# Tuning an antibody against the toxin RelE

A tryptophan on a strand, with helices close by, marks the site considered here on RelE, a bacterial addiction module toxin. The binder is an antibody Fv. All structures and outcomes below are computed predictions, and none has been tested by experiment.

Target sequence: MLKPIIWIGSSLKDLKEFPKEVQREFGYALCQAQMNKKHHRTNPLKGFDGVMEIVSDYDKDTYRGIYTYKLGVNIYVLHTFKKKSKKGIKTPKEEIEVIKQRLKRAKEIAEGK

Starting design: VH: QVQLVQSGAEVKKPGASVKVSCKASGYGVEYFEIHWVRQAPGQGLEWIGKIFIGNGATHFNQKFEDRATLTVDRSTSTVYMELSSLRSEDTAVYYCAKSSVLFEFYWGQGTTVTVSS VL: DIQMTQSPSSLSASVGDRVTITCRTSGNIDGQLAWYQQKPGKAPKLLIYNADLLEDAVPSRFSGSGSGTDYTLTISSLQPEDFATYYCQHQLGVDYTFGGGTKVEIK

Co-folded model of the target and the binder:
């Protein structure tokens, strides 16, 4: 059976504002994660244990989706955001702080709190 | 865009079986999770179970585990729900519904199953 | 299994009334709850998902709230087209269970 998805904070609402092609690619990647598979557009997120990053390029912008795969029986989507092409390749510090905050929340949920 | 088309109405006698189809189409159909829900006349919604089109994995409401079978023909993206040992209380409208990780919910048009002697 | 208790089972209201429907669960579902509207002879229509997110094209007079085991659907000013039956549904884990429904009738 597929692992359930839990969307943390505004991650689902934010994703719904992205282009439909990006939404579909994230949906595919997350469905593969639900089956314990890795989509080819995902990579481990540097500095985090058990956290993956989905990368979707569309119309010169890059969209990123951050999810866990090692917290109990669920997949937690922590953050979805757009990274404009004129920025560097690194994740901005403000997005990292959102990820840290929401990872803490996901761990609390996984522990039954 | 997403479409769920169900087979036509069925009339069955007690003790028989019924098999209802639900053809799914749309972008990413191989990743659809198809749910079956029924509604007896004047009654509420009752979840029967679900099947993942991609690999045929199933999960059932405990009430139906011994009588319900869900299968998929992946080549046509058609899901089948079979309910055996029918009783008059199985008279209901049977719906298939698609869910996704993005909470995109689509319902089929419903299939009326009538069980009478 | 998570049990769903929806209340009231029916209510009578007038156009313009504020209507509140509750759904209580036997265990924590972490906001994994949807609200549906159903009119006679029609398939259910999704209104609210993830406890408080409004489905596209659903009027803003509908809102959802709640957490843990207690959830609420609110219609801020009832309209003629809102007379229907409303269902909650939890989606936590692999089980999907509906509440018993609330029939909203014209007074």
């Amino acid at each position: 059976m597929l692992k359930p998805i839990i969307w943390i904070g505004s991650s689902l609402k934010d994703l719904k504002e992205f282009p439909k092609e990006v939404q579909r690619e994230f949906g595919y990647a997350l469905c593969q994660a639900q089956m314990n598979k890795k989509h080819h557009r995902t990579n481990p997120l540097k500095g985090f244990d058990g956290v993956m990053e989905i990368v979707s390029d569309y119309d010169k912008d890059t969209y990123r989706g951050i999810y866990t795969y090692k917290l109990g029986v669920n997949i937690y989507v922590l953050h979805t955001f757009k990274k404009k092409s004129k920025k560097g390749i690194k994740t901005p510090k403000e997005e990292i702080e959102v990820i840290k905050q929401r990872l803490k929340r996901a761990k609390e949920i996984a522990e039954g709190k | 865009q997403v479409q769920l088309v169900q087979s036509g109405a069925e009339v069955k006698k007690p003790g028989a079986s019924v098999k209802v189809s639900c053809k799914a189409s749309g972008y990413g159909v191989e990743y659809f999770e198809i749910h079956w829900v029924r509604q007896a006349p004047g009654q509420g919604l009752e979840w029967i179970g679900k099947i993942f089109i991609g690999n045929g994995a199933t999960h059932f409401n405990q009430k139906f585990e011994d009588r319900a079978t869900l299968t998929v023909d992946r080549s046509t993206s058609t899901v089948y729900m079979e309910l055996s040992s029918l009783r008059s209380e199985d008279t209901a409208v049977y719906y298939c519904a698609k869910s996704s990780v993005l909470f995109e919910f689509y319902w089929g048009q419903g299939t009326t199953v009538t069980v009478s002697s | 299994d998570i049990q769903m208790t929806q209340s009231p089972s029916s209510l009578s209201a007038s156009v313009g009334d504020r209507v509140t429907i509750t759904c209580r669960t036997s265990g924590n579902i972490d906001g994994q709850l949807a609200w549906y509207q159903q009119k006679p002879g029609k398939a259910p229509k999704l209104l609210i998902y993830n406890a408080d997110l409004l489905e596209d094209a659903v009027p803003s007079r509908f809102s959802g709230s709640g957490s843990g085991t207690d959830y609420t659907l609110t219609i801020s000013s009832l309209q003629p087209e809102d007379f229907a039956t409303y269902y909650c549904q939890h989606q936590l884990g692999v089980d999907y269970t509906f509440g018993g429904g609330t029939k909203v009738e014209i007074k």

Residues are numbered sequentially along each chain, not by an antibody scheme. At the start, heavy-chain V101 and L102 in CDR-H3 meet the target's tryptophan, W7, while heavy-chain Y31 and F52 lie against target C31. The light chain reaches target I6, L12 and I109. Each mutant is built from and compared with the working design, the best so far.

## 1. Heavy-chain H59L and F103W

Predicted binding with heavy-chain H59L and F103W holds. Position 59 in CDR-H2 has no lasting target contact with either side chain. In CDR-H3, tryptophan rests on target L12 as phenylalanine does, and neighbouring L102 gains target G27. The larger ring brings no evident benefit, and neither mutation is kept.

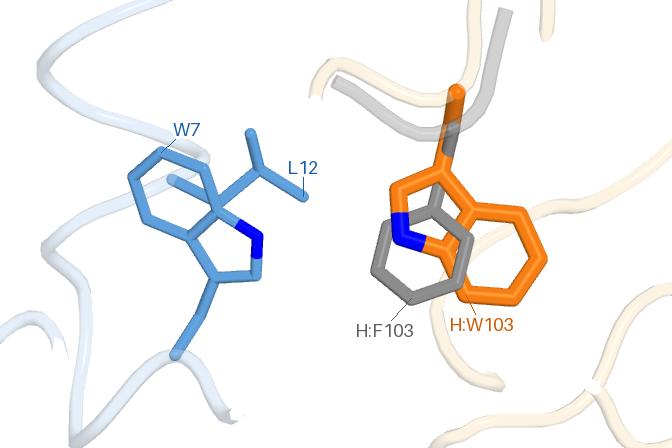
Heavy-chain F103W, with the old side chain in gray, the new one in orange, and target W7 and L12 in blue. Each close-up shows one of several predicted models, with close polar atoms joined by dashes; the text follows the consensus of the predictions, so the two can differ.

## 2. Heavy-chain H59E and L102Q

With heavy-chain H59E and L102Q introduced, predicted affinity falls sharply. Heavy-chain L102 lies against target W7 and Q23 and makes a backbone hydrogen bond to K16, whereas H59 has no regular partner. The mutant cannot be placed reliably on the target. A polar amide may suit the surface by W7 poorly, though either mutation could contribute. Both are dropped.

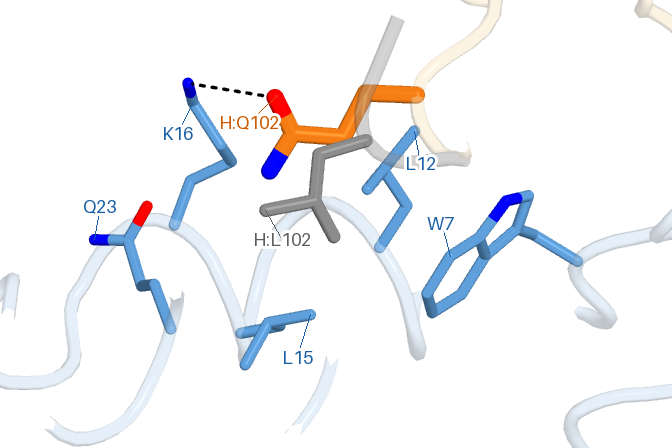
Heavy-chain L102Q with target W7, L12, L15, K16 and Q23.

## 3. Heavy-chain E33Y and light-chain L53V

Under heavy-chain E33Y and light-chain L53V, computed affinity goes far down. Beforehand, E33 in CDR-H1 only grazes target L2, and L53 in CDR-L2 rests on target L12. The new binding geometry is uncertain, so crowding by tyrosine and the shorter reach of valine are only possibilities. The working design stays.

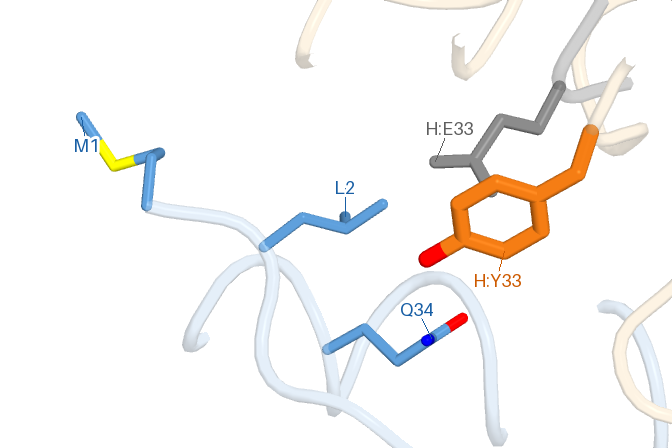
Heavy-chain E33Y with target M1, L2 and Q34.

## 4. Heavy-chain L102K

Introduced alone, heavy-chain L102K compromises predicted affinity. No dependable pose shows what replaces leucine's contacts with target W7 and Q23. Lysine plausibly pays for bringing a charge into a largely nonpolar spot, close to the like charge of target K16. Leucine stays.

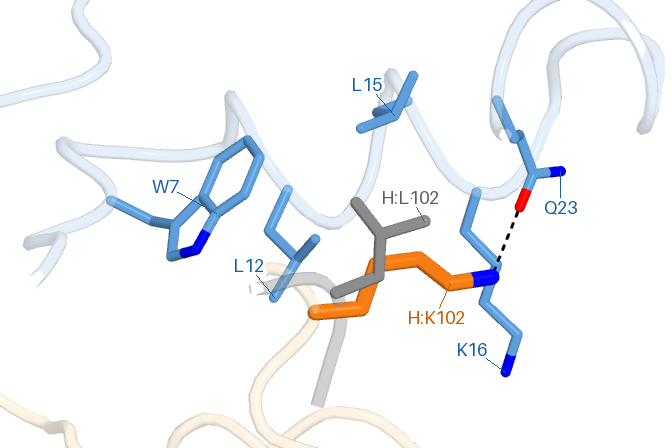
Heavy-chain L102K with target W7, L12, L15, K16 and Q23.

## 5. Heavy-chain Y27R and light-chain G93A

Under heavy-chain Y27R and light-chain G93A, modelled binding is essentially unaffected. Position 27 in CDR-H1 loses its contact with target R24, while alanine in CDR-L3 brushes target P4 as glycine does. Elsewhere, heavy-chain Y31 gains target Q32, and light-chain D56 forms a salt bridge with target K20. Gains and losses may cancel, and neither mutation is carried forward.

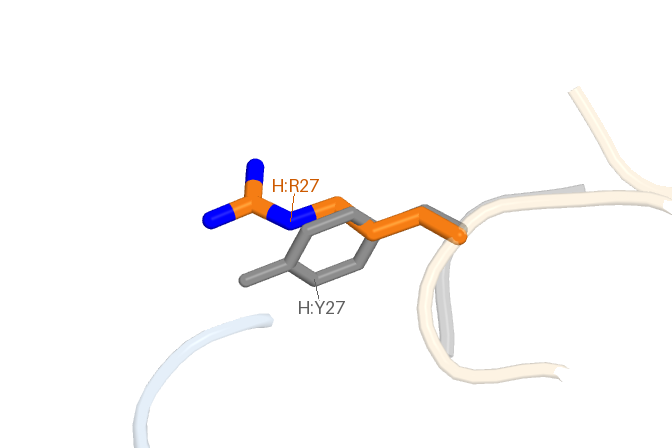
Heavy-chain Y27R, with the old binder laid onto the new pose and no target residue near enough to draw.

## 6. Heavy-chain K50S and light-chain G93I

Predicted binding with heavy-chain K50S and light-chain G93I worsens. K50 in CDR-H2 has no stable target contact, and G93 only skims target P4. The mutant's placement is unresolved, and the contacts do not explain the loss. Both mutations are set aside.

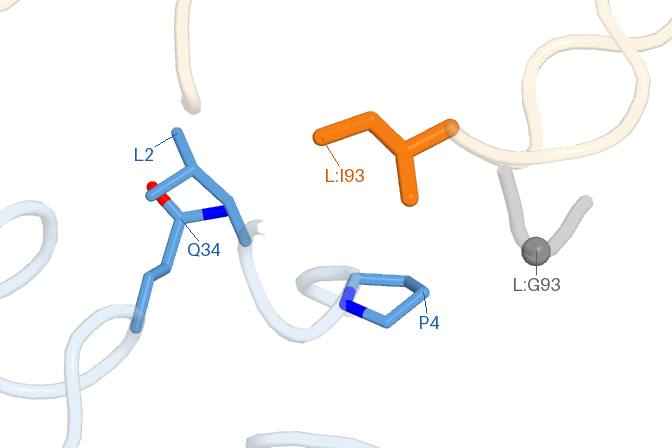
Light-chain G93I, with the mutant laid onto the earlier design's pose beside target L2, P4 and Q34.

## 7. Heavy-chain F52N and light-chain Y49W

With heavy-chain F52N and light-chain Y49W introduced, expected affinity falls. F52 in CDR-H2 covers a nonpolar patch of target L2, C31 and M35, and framework Y49 lies on target L12. The mutant has no trustworthy pose. Small, polar asparagine probably covers the patch poorly, although tryptophan's bulk may also matter. Neither is kept.

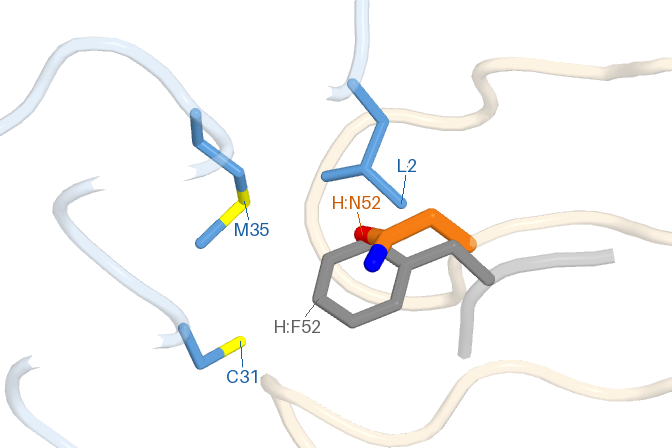
Heavy-chain F52N with target L2, C31 and M35.

## 8. Heavy-chain L102S and light-chain D30F

Under heavy-chain L102S and light-chain D30F, predicted affinity goes down steeply. D30 in CDR-L1 starts against target I109, and L102 against target W7 and Q23. The new contacts cannot be read with confidence. Serine, like glutamine and lysine, may deprive this spot of the nonpolar surface it needs, but its effect is not isolated. The working design is unchanged.

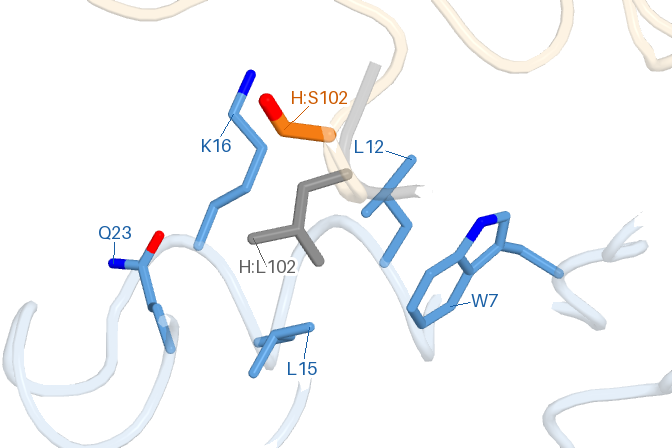
Heavy-chain L102S with target W7, L12, L15, K16 and Q23.

## 9. Heavy-chain S100W

Introduced into the binder, heavy-chain S100W gives an improved predicted affinity. Serine at this CDR-H3 position makes no persistent contact, whereas tryptophan lies along a target helix at R24, G27 and Y28. Glycine has no side chain, so target G27 likely leaves room for a broad ring.

Heavy-chain L102 also gains target G27, and heavy-chain E33 settles on target L2, although heavy-chain V101 loses its backbone hydrogen bond to target W7. This mutant becomes the working design.

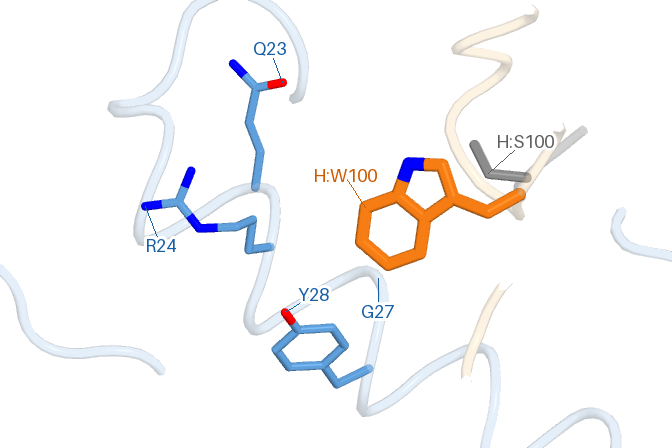
Heavy-chain S100W with target Q23, R24, G27 and Y28.

## 10. Heavy-chain L102F and light-chain D30T

Under heavy-chain L102F and light-chain D30T, modelled binding is better. Phenylalanine keeps target W7, Q23 and G27 and adds L12 and L15, while the backbone hydrogen bond to K16 disappears. Heavy-chain V101 gains target C31. Light-chain D30, by now only grazing target R105 and I109, gives way to a threonine with no regular partner, and light-chain V94 loses target M1.

Fuller nonpolar packing around target W7 is the likeliest explanation, though the mutations are not tested separately. Both are carried forward.

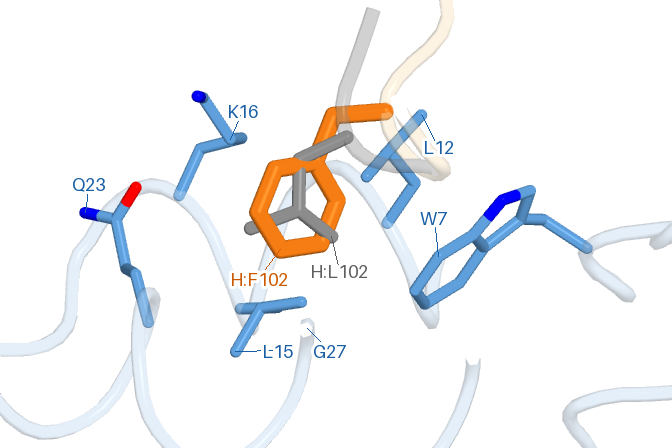
Heavy-chain L102F with target W7, L12, L15, K16, Q23 and G27.

## 11. Heavy-chain Y31I and light-chain T30Y

Predicted binding with heavy-chain Y31I and light-chain T30Y improves. Isoleucine in CDR-H1 preserves the contacts with target Y28 and C31. The new light-chain tyrosine reaches target I109, and light-chain L92 regains target I6, while heavy-chain Y27 and W100 both lose target R24.

A ring may bridge a gap that threonine cannot, and isoleucine may fit the helix more compactly, but the credit cannot be divided. Both join the working design.

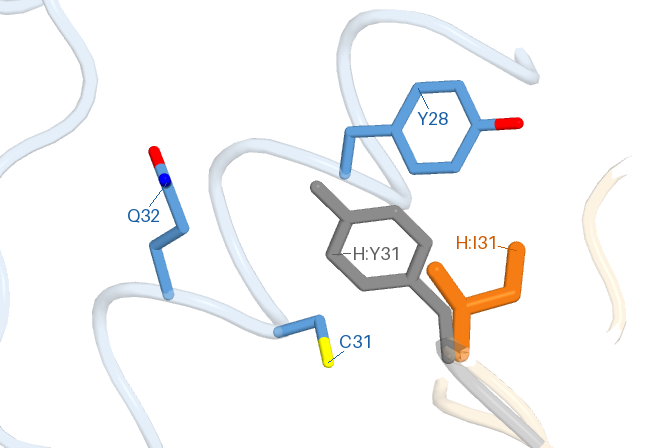
Heavy-chain Y31I with target Y28, C31 and Q32.

## 12. Heavy-chain E33M and H59W

With heavy-chain E33M and H59W introduced, computed affinity falls a long way. Methionine keeps glutamate's contact with target L2, and position 59 moves from target M1, which histidine now contacts, to L2. Heavy-chain W100 regains target R24, and light-chain Y49 gains target K16. These contacts do not account for so large a loss, a reminder that added contact need not help. Both mutations are dropped.

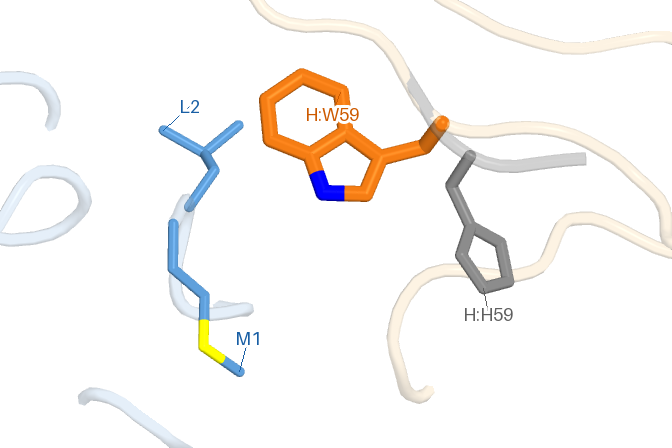
Heavy-chain H59W with target M1 and L2.

## 13. Heavy-chain I31S and F102Y

Under heavy-chain I31S and F102Y, expected affinity goes down sharply. Serine retains target C31 but loses Y28. Tyrosine still meets target W7, L12 and L15, but trades packing against Q23 and G27 for contact with K16 and a hydrogen bond to the Q23 backbone. Heavy-chain Y27 returns to target R24.

Lost packing at position 31, the cost of burying a hydroxyl at 102, or both could be responsible. Neither mutation is kept.

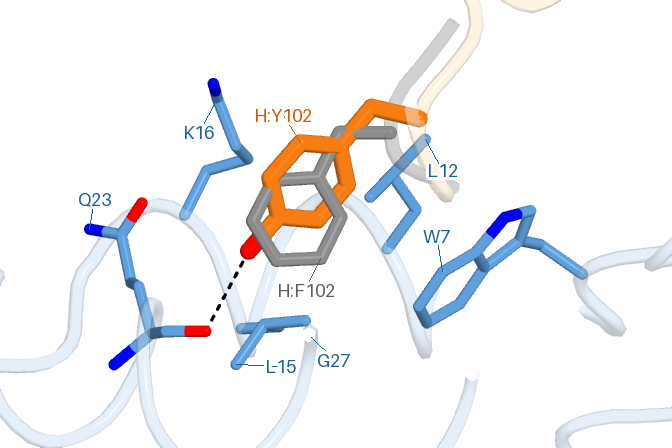
Heavy-chain F102Y with target W7, L12, L15, K16, Q23 and G27.

## 14. Heavy-chain I31G

Introduced alone, heavy-chain I31G severely compromises predicted affinity. Glycine loses target Y28 and scarcely reaches C31. New contacts of heavy-chain Y27 with target R24 and heavy-chain F103 with target I5 do not compensate. Position 31 appears to need enough bulk to span Y28 and C31, which tyrosine and isoleucine have and serine and glycine lack. Isoleucine stays.

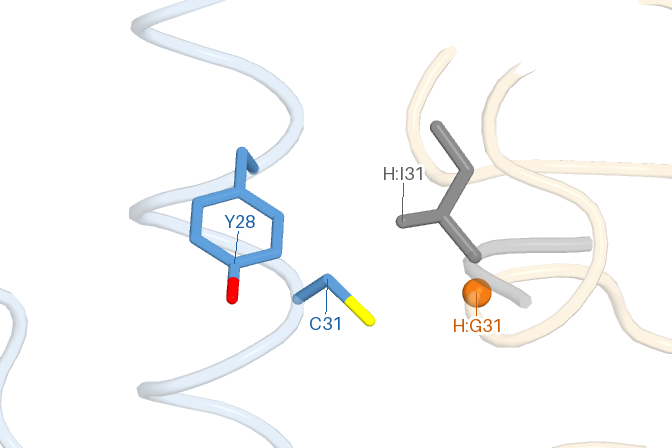
Heavy-chain I31G with target Y28 and C31.

## 15. Heavy-chain F52W and light-chain Q32E

Under heavy-chain F52W and light-chain Q32E, modelled binding is far worse. F52 sits on target L2, C31 and M35, and Q32 in CDR-L1 lightly touches target I5, I6 and W7. No reliable arrangement emerges for the mutant. Tryptophan may be too large for its patch, or glutamate's charge may be unwelcome beside the nonpolar strand. Both are discarded.

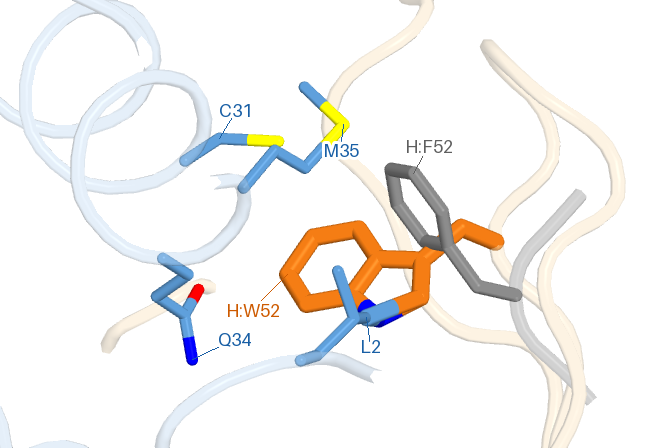
Heavy-chain F52W with target L2, C31, Q34 and M35.

## The final design

Mutant 11 is the best overall, with a confidently modelled interface and far better predicted binding than the start. It carries heavy-chain Y31I, S100W and L102F, and light-chain D30Y.

Final design: VH: QVQLVQSGAEVKKPGASVKVSCKASGYGVEIFEIHWVRQAPGQGLEWIGKIFIGNGATHFNQKFEDRATLTVDRSTSTVYMELSSLRSEDTAVYYCAKSWVFFEFYWGQGTTVTVSS VL: DIQMTQSPSSLSASVGDRVTITCRTSGNIYGQLAWYQQKPGKAPKLLIYNADLLEDAVPSRFSGSGSGTDYTLTISSLQPEDFATYYCQHQLGVDYTFGGGTKVEIK

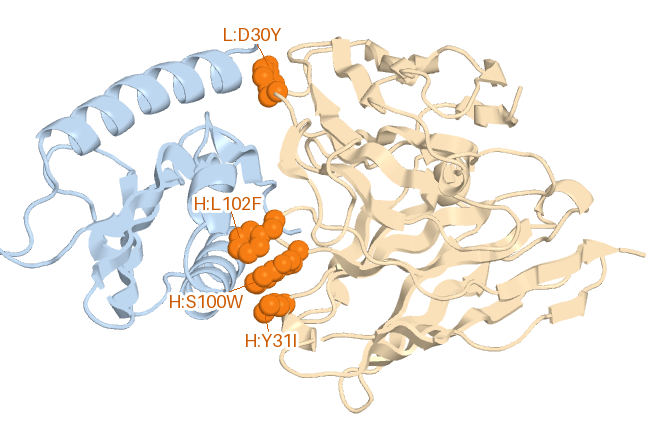
The whole final complex, with the target in pale blue, the binder in pale orange, and side chains that differ from the start as orange spheres.

## What this target wants

The predictions favor a nonpolar CDR-H3 against target W7 and the nearby helices. Heavy-chain W100 covers target G27, and heavy-chain F102 fills the space by target W7, L12 and L15. Between them, V101 lies on target I5, G27 and L30, with its backbone hydrogen bond to W7 restored.

Around this core, they favor a substantial hydrophobic side chain at heavy-chain 31 and retaining phenylalanine at heavy-chain 52. Light-chain Y30 reaches target I109, light-chain Y49 and L53 cover target L12, and heavy-chain E104 forms a salt bridge with target K16.

The clearest things to avoid are lysine at heavy-chain 102 and glycine at heavy-chain 31. Paired mutations also argue, less directly, against other polar side chains at 102, serine at 31, and replacing heavy-chain E33 or F52.